# Mutating a nanobody against a Rap1a domain protein

The target is a Rap1a immunity protein domain-containing protein from Rhodobacterales: MARLRSLCLAALCALTATPAPAPAPAPAQPVPLPVLAKDLLGPCQDADNDARDGFLSELECIGFIAGFVAALEVSDGPPLCLPDTNREDAIRRAYVRWVHASFSKRAKLPVGVALKAALDESFGCE

The starting nanobody is: QVQLVESGGGLVQVGGSLRLSCVVSGSISSEYVIGWYRQAPGKRREMVADIFLSGRAMYAGSVKGRFTISRDNAKKTSYLQMNNVKPEDTGVYYCRLDSDGSYWGQGTQVTVSS

The two are predicted to dock like this:
């Protein structure tokens, strides 16, 4: 008549590895910032793709455009007459068209020069 | 000087097909973009499709899957194949060419009837 002491189980259970939570995804590699007009062209063209990669390309293209426009809005430059709706998509399409209209020359321009020129051509006020 | 002449417009029944053509004449760079725009009464002119030298195209969401743009570089001609047309496709269709500047045609009327 004695209660058995099963002493090995508590220490052994403390040594069993609980499944670690899945690690957080590895840090994303830095996305190369666009330097030349051609560097932004890929994301802005691929945004029309219906696959998941088209969505990610759209976010990359639109994010760059949105940041660029925001910077212009606080500068002393001439105002732009942007559409009331879908303005970033309209700018994306204008940019792609503008670069392709003289690709051998325009693809090598600094990206900001190219995007500003496309904005001025398509959305310059009177 | 550069001129653009659209043709192929007219009356088409809902669900039907129509093919527009744009012939480019004059001296231009070998690199250019051709596009199609349309304007319905009381609305702003809107992009329909662009086609690049490579043959890659971009479309407005409202026409994607129904319209096909193509180009024949030897003939300096662009085509817009309009399939499964809808009443909202009614309008004047303009050819546009971009190079160092932008050039527009006079337009061709497309009317979709039920």
């Amino acid at each position: 008549m004695a209660r058995l002491r099963s002493l090995c189980l508590a220490a052994l259970c403390a040594l069993t590895a609980t499944p670690a939570p899945a690690p957080a995804p590895a840090p994303a590699q830095p996305v190369p910032l666009p330097v030349l007009a051609k560097d932004l062209l890929g994301p802005c063209q691929d945004a029309d793709n219906d696959a998941r990669d088209g969505f990610l390309s759209e976010l990359e293209c639109i994010g760059f455009i949105a940041g660029f426009v925001a910077a212009l809005e606080v500068s002393d430059g001439p105002p732009l007459c942007l559409p009331d709706t879908n303005r970033e998509d309209a700018i994306r399409r204008a940019y792609v068209r503008w670069v392709h209209a003289s690709f051998s020359k325009r693809a090598k321009l600094p990206v900001g020069v190219a995007l500003k020129a496309a904005l001025d051509e398509s959305f310059g006020c009177e | 000087q550069v001129q653009l002449v659209e043709s192929g417009g007219g009356l088409v029944q809902v669900g039907g097909s129509l093919r527009l053509s744009c012939v480019v004449s004059g001296s231009i760079s070998s690199e250019y973009v051709i596009g199609w725009y349309r304007q319905a009464p009381g609305k702003r002119r809107e992009m329909v499709a662009d086609i690049f030298l490579s043959g890659r195209a971009m479309y407005a969401g409202s026409v994607k899957g129904r319209f096909t743009i193509s180009r024949d570089n030897a003939k300096k001609t662009s085509y817009l194949q309009m399939n499964n047309v809808k009443p909202e496709d009614t309008g004047v269709y303009y050819c546009r060419l971009d190079s160092d500047g932008s050039y527009w045609g006079q337009g061709t009327q497309v009317t979709v009837s039920s």

The site is largely helical and rich in basic residues, including target Arg93, Arg97, Lys105 and Arg106, with Val96, His100 and Ala101 offering surface to pack against. Numbering is sequential along each chain, and residues belong to the binder unless assigned to the target. All structures and effects on binding here come from computation rather than experiment.

## Tyr32 to Leu, Val33 to Gln, Arg96 to Leu

What happens when two CDR1 mutations accompany an uncharged residue in CDR3?

The predicted effect is strongly negative. Val33 originally nestles against target Arg97, His100 and Ala101, where a longer, polar glutamine may fit poorly. Tyr32 has little contact to lose, and Leu96 removes a positive charge near target Arg97. The mutant has no reliable pose, so the cause is uncertain.

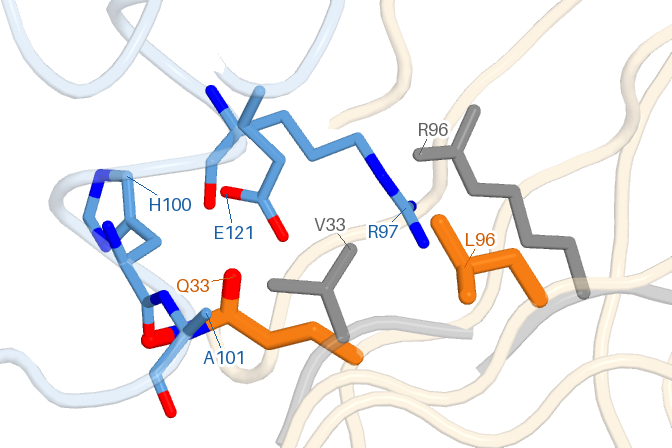
Val33 to Gln and Arg96 to Leu by target Arg97, His100 and Ala101, with old side chains gray, new ones orange and target residues blue. Each close-up shows one of several predicted models, with close polar atoms joined by dashes; the text follows the consensus of the predictions, so the two can differ.

## Asp50 to Tyr, Phe52 to Leu, Arg96 to His

How does the starting design respond to replacing two charged residues and a CDR2 ring?

The predicted effect is large and negative, with no dependable pose. Tyrosine cannot reproduce the salt bridge from Asp50 to target Arg97, a plausible cost. The Phe52 ring, which lies against target Val96 and His100, goes at the same time, as does Arg96.

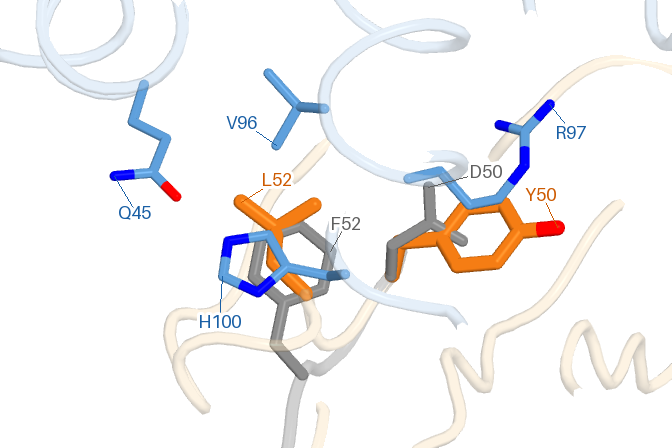
Phe52 to Leu and Asp50 to Tyr, overlaid on the earlier pose near target Val96, Arg97 and His100.

## Tyr59 to Met, Arg96 to Trp, Asp98 to Gly

What if CDR3 trades two charges for tryptophan and glycine, while CDR2 takes a methionine?

The predicted effect is sharply negative. Trp96 rests against target Arg97 and Ala101, and Met59 keeps a backbone hydrogen bond to target Arg93, but Gly98 gives up a salt bridge to target Arg97. The pose also shifts, and Glu31 loses its hydrogen bonds to target Phe103 and Ser104, which may outweigh the new contacts.

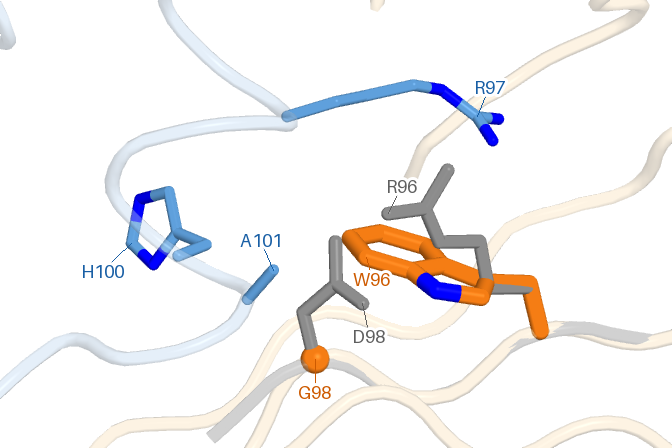
Arg96 to Trp and Asp98 to Gly near target Arg97 and Ala101, with the old binder overlaid on the new pose.

## Tyr32 to Ala, Asp98 to Tyr, Ser99 to Asn

What comes of removing a CDR1 ring and giving CDR3 tyrosine and asparagine?

A strongly negative effect is predicted. Tyr98 packs against target Arg97 and Ala101, but offers the arginine a hydrogen bond in place of a salt bridge. Its bulk may suit this spot poorly. Positions 32 and 99 make little contact before or after.

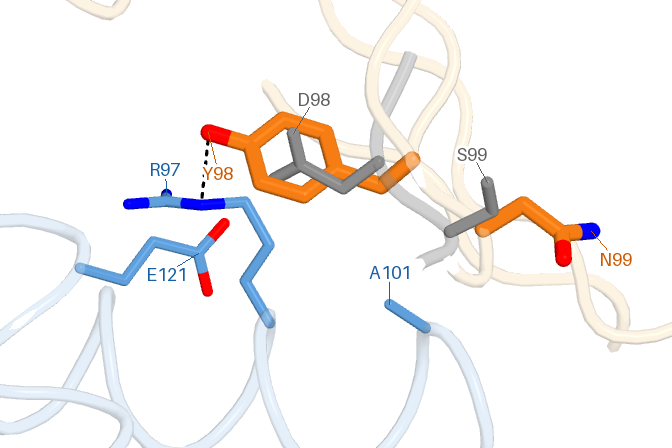
Asp98 to Tyr and Ser99 to Asn beside target Arg97, Ala101 and Glu121.

## Phe52 to Leu, Tyr59 to Leu, Asp98 to Ser

How do two leucines in CDR2 and a serine in CDR3 fare?

The predicted effect is positive, and this mutant replaces the start as the running best. Leu52 still meets target His100, while Leu59 and Ser98 only graze the target, so the Asp98 salt bridge is dispensable here. Elsewhere, Met58 gains packing against target Arg97 and Arg96 forms a salt bridge with target Glu121. These indirect gains may explain the improvement.

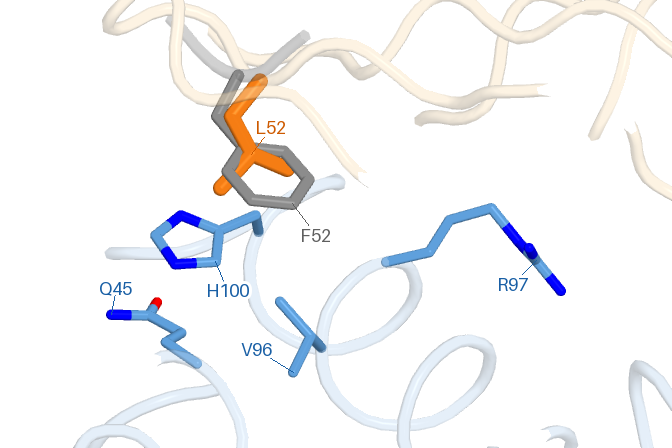
Phe52 to Leu beside target Val96, Arg97 and His100.

## Asp50 to Thr, Leu52 to Phe, Asp100 to Tyr

What if Phe52 returns while CDR2 and CDR3 each give up an aspartate?

The predicted effect is heavily negative, and no credible pose emerges. Asp100 only brushes target Ser102, Lys105 and Arg106, and the starting design accommodates Phe52. Suspicion therefore falls on Thr50, which lacks the charge to pair with target Arg97.

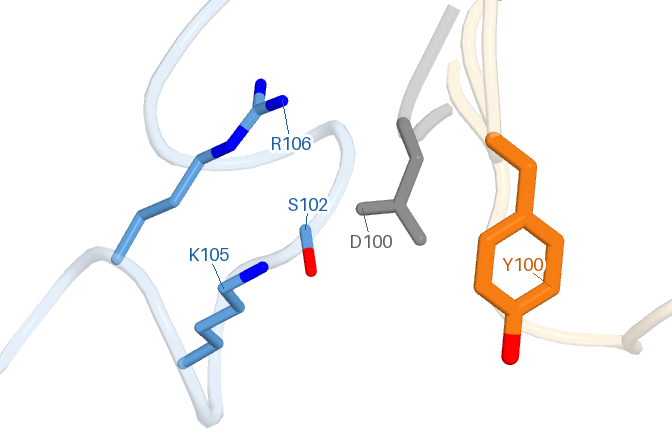
Asp100 to Tyr, overlaid on the earlier pose near target Ser102, Lys105 and Arg106.

## Asp50 to Tyr, Asp100 to Ser

What do tyrosine and serine do at those same aspartates?

Their predicted effect is strongly negative, leaving the pose unresolved. Asp50 both packs against target Arg97 and complements its charge, and a bulky neutral ring is probably a poor substitute. A contribution from Ser100 cannot be excluded.

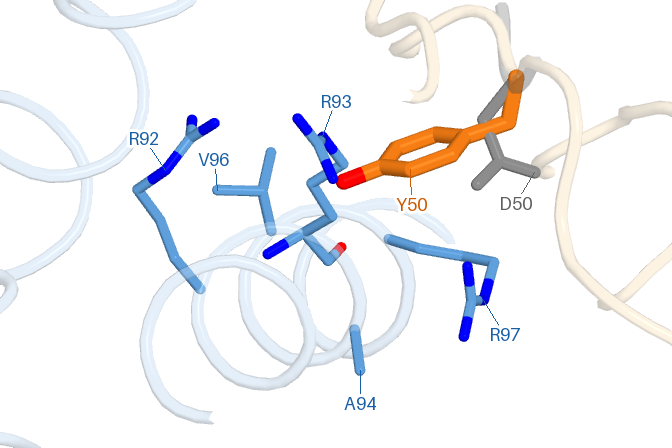
Asp50 to Tyr, overlaid on the earlier pose near target Arg93, Val96 and Arg97.

## Asp50 to Gln, Ser99 to Val

How does an amide at position 50 combine with a valine in CDR3?

The pair has a large negative predicted effect. The salt bridge from Asp50 to target Arg97 disappears, as does the backbone hydrogen bond from Ser99 to target Arg106. The nanobody adopts a different pose, with Gln50 bonding to target Asp120 and Val99 against target Leu109 and Val113, apparently a poor exchange.

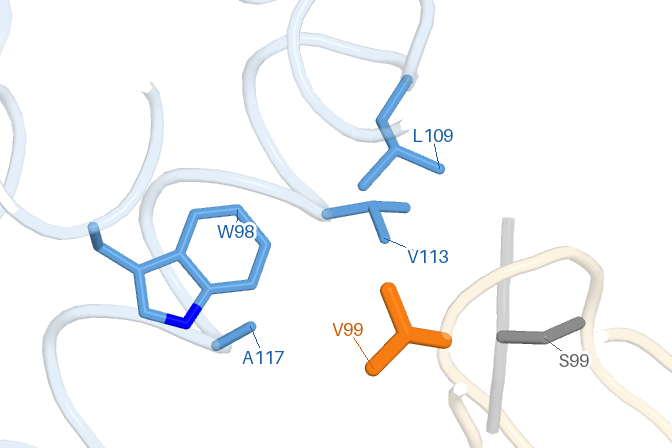
Ser99 to Val near target Leu109 and Val113, with the old binder overlaid on the new pose.

## Arg56 to Ser, Arg96 to Gln

What does removing two arginines do against this basic site?

The predicted effect is steeply negative, with no trustworthy pose. In CDR2, Arg56 lies against target Gln45 and bonds to its backbone, contacts that serine is probably too short to make. Arg96 sits near target Arg97 but also pairs with target Glu121, so neutralizing it sacrifices an attraction along with a possible repulsion.

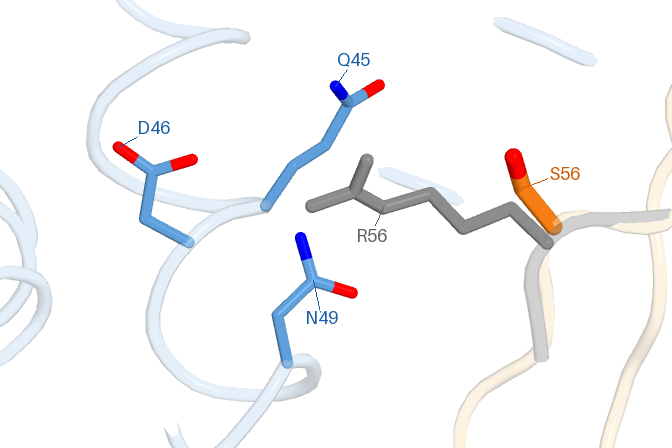
Arg56 to Ser, overlaid on the earlier pose near target Gln45, Asp46 and Asn49.

## Arg56 to Phe, Met58 to Gln

What happens when CDR2 takes an aromatic ring and an amide?

A positive effect is predicted, and both mutations enter the running best. Phe56 loses the hydrogen bond to target Gln45 but preserves the packing. Gln58 stays against target Arg93 and Val96, trading contact with target Arg97 for a hydrogen bond to the backbone of target Arg93. Methionine's side chain cannot donate that bond, though either mutation could supply the gain.

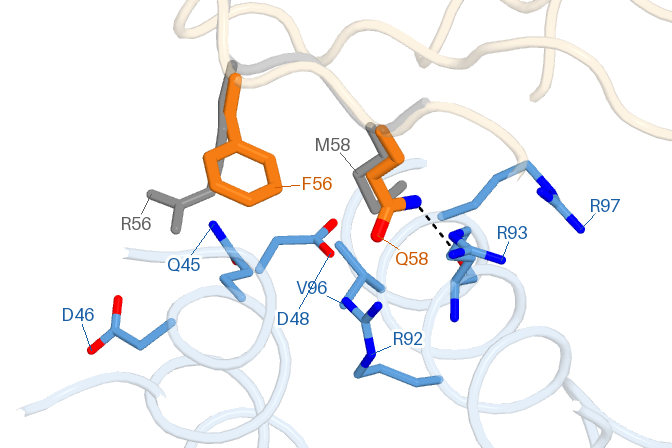
Met58 to Gln and Arg56 to Phe beside target Gln45, Arg93 and Val96.

## Leu52 to Ile, Phe56 to Tyr

How much do two conservative CDR2 mutations matter?

The predicted effect is neutral, and the running best stands. Tyr56 adds hydrogen bonds to target Asp48 and the backbone of target Gln45. It also reaches target Val96, which position 52 meets in the running best but loses as isoleucine. The gains and the loss may cancel.

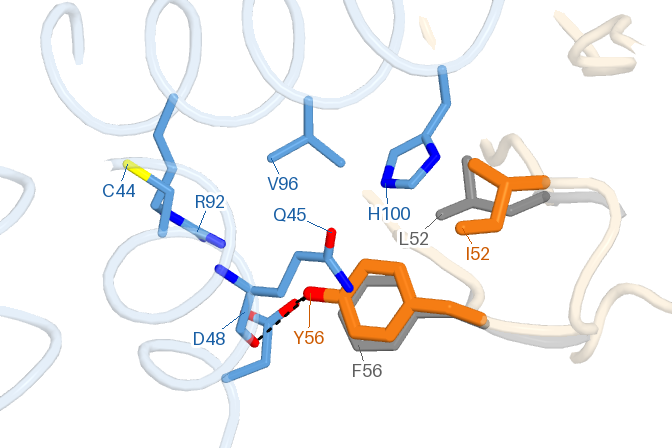
Phe56 to Tyr and Leu52 to Ile beside target Gln45, Asp48, Val96 and His100.

## Val33 to Thr, Leu59 to Met, Ser98 to Val

What follows from one mutation in each CDR?

The predicted effect is strongly negative. Thr33 retains packing with target Arg97 but loses it with target His100 and Ala101, suggesting that this patch prefers valine's methyl group to a hydroxyl. Val98 now presses against target Ala101 and could also contribute, while Met59 remains peripheral.

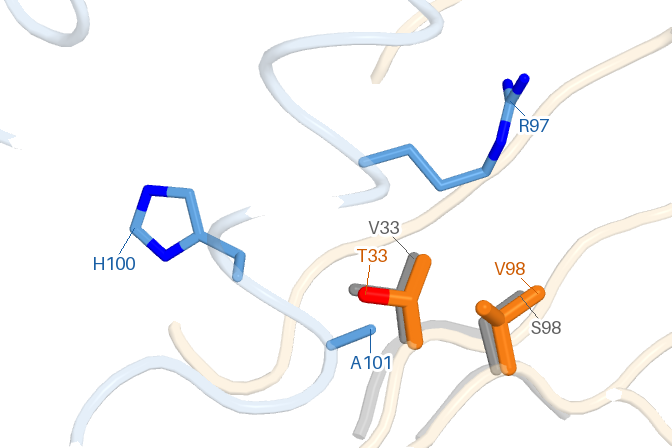
Val33 to Thr and Ser98 to Val beside target Arg97, His100 and Ala101.

## Asp50 to Trp, Leu59 to Gln

How does CDR2 respond to tryptophan and glutamine?

A large negative effect is predicted, without a convincing pose. Leu59 only skims target Arg93, so the likelier cause is Trp50, which puts a large neutral ring where aspartate pairs with target Arg97.

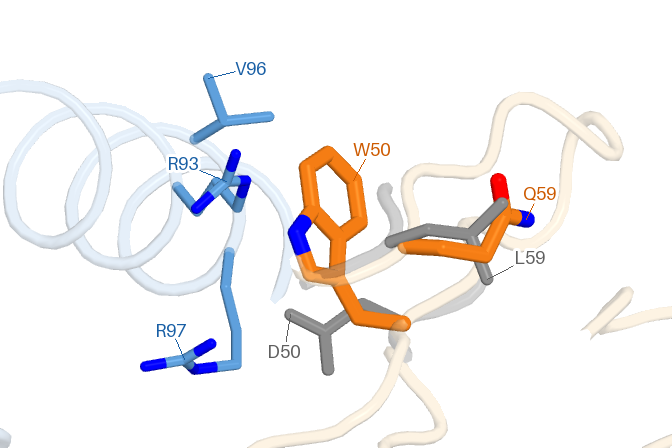
Asp50 to Trp and Leu59 to Gln, overlaid on the earlier pose near target Arg93 and Arg97.

## Leu52 to Val, Leu59 to Val, Asp100 to Leu

What if both CDR2 leucines shrink and CDR3 gains one?

The predicted effect is about nil, so none is kept. Leu100 replaces a hydrogen bond to target Ser102 and a salt bridge to target Lys105 with packing against both. Val52 still meets target His100, and the Val59 backbone bonds to target Arg93. Elsewhere, Tyr37 loses its hydrogen bond to target Arg97 while Ser98 gains packing there. The exchanges appear to balance.

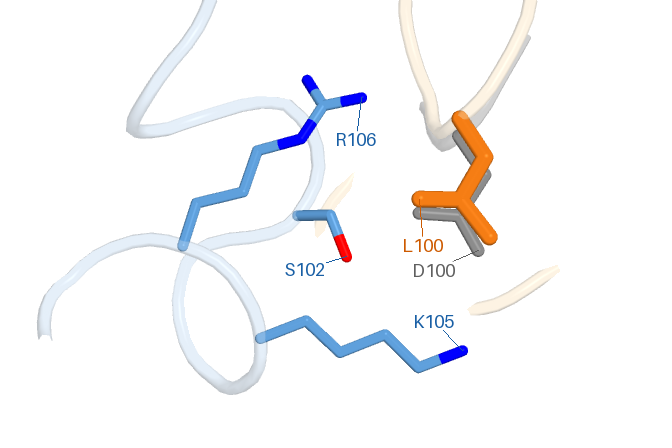
Asp100 to Leu beside target Ser102, Lys105 and Arg106.

## Tyr32 to Glu, Gln58 to Tyr, Arg96 to Glu

Do two glutamates and a CDR2 tyrosine suit the basic surface?

Their predicted effect is severely negative, and the pose is uncertain. Glu96 might attract target Arg97, but could repel target Glu121, the partner of binder Arg96. Tyr58 may disturb glutamine's fit against target Arg93 and Val96, whereas Tyr32 has only slight contact to lose.

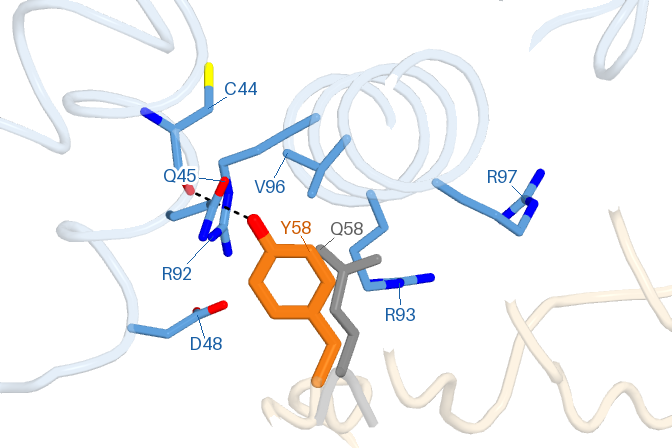
Gln58 to Tyr beside target Arg93, Val96 and Arg97.

## Ser29 to Pro, Tyr32 to Phe, Ser54 to Thr

What do mutations at the fringes of CDR1 and CDR2 bring?

The predicted effect is positive, and all three join the running best. The contacts do not explain why: positions 29 and 54 have no lasting contact before or after, and Phe32, like tyrosine, only grazes target His100 and Ala101. Proline might stiffen CDR1, but that is conjecture.

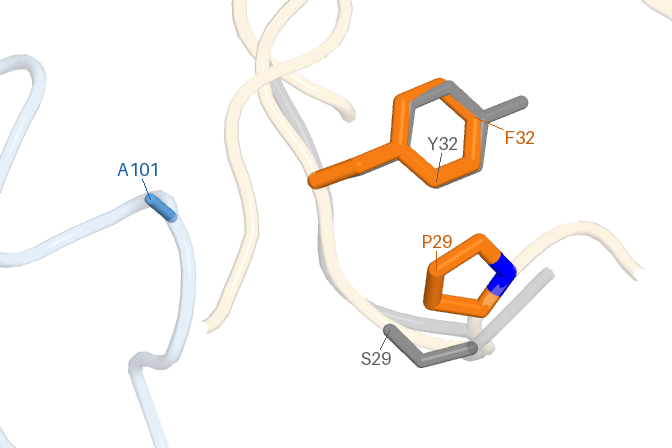
Tyr32 to Phe and Ser29 to Pro, shown with target Ala101.

## The resulting design

The overall best is: QVQLVESGGGLVQVGGSLRLSCVVSGSIPSEFVIGWYRQAPGKRREMVADILLTGFAQLAGSVKGRFTISRDNAKKTSYLQMNNVKPEDTGVYYCRLSSDGSYWGQGTQVTVSS

It carries Ser29 to Pro, Tyr32 to Phe, Phe52 to Leu, Ser54 to Thr, Arg56 to Phe, Met58 to Gln, Tyr59 to Leu and Asp98 to Ser. It is predicted to be far better than the start, with a confidently modelled interface.

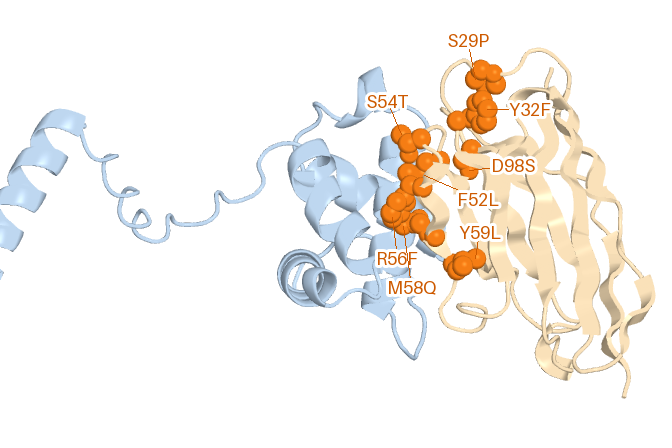
The final complex, with the target pale blue, the binder pale orange and side chains that differ from the start as orange spheres.

## What does this target want from a binder?

The predictions favor surrounding target Arg97 with an acidic Asp50, a small hydrophobic Val33 and a hydrogen bond from framework Tyr37. They also favor keeping Glu31 bonded to target Phe103 and Ser104, and a positive Arg96 paired with target Glu121.

In CDR2, the favored design sets an aliphatic residue at 52 against target His100, an aromatic ring at 56 against target Gln45, and glutamine at 58 against target Arg93 and Val96. In CDR3, a small serine suits position 98, while position 100 can use either charge or packing.

The predictions argue against neutralizing Asp50, making position 33 polar, replacing Arg96 or putting bulky or hydrophobic residues at 98. Each preference is an inference, because every mutant changes more than one residue.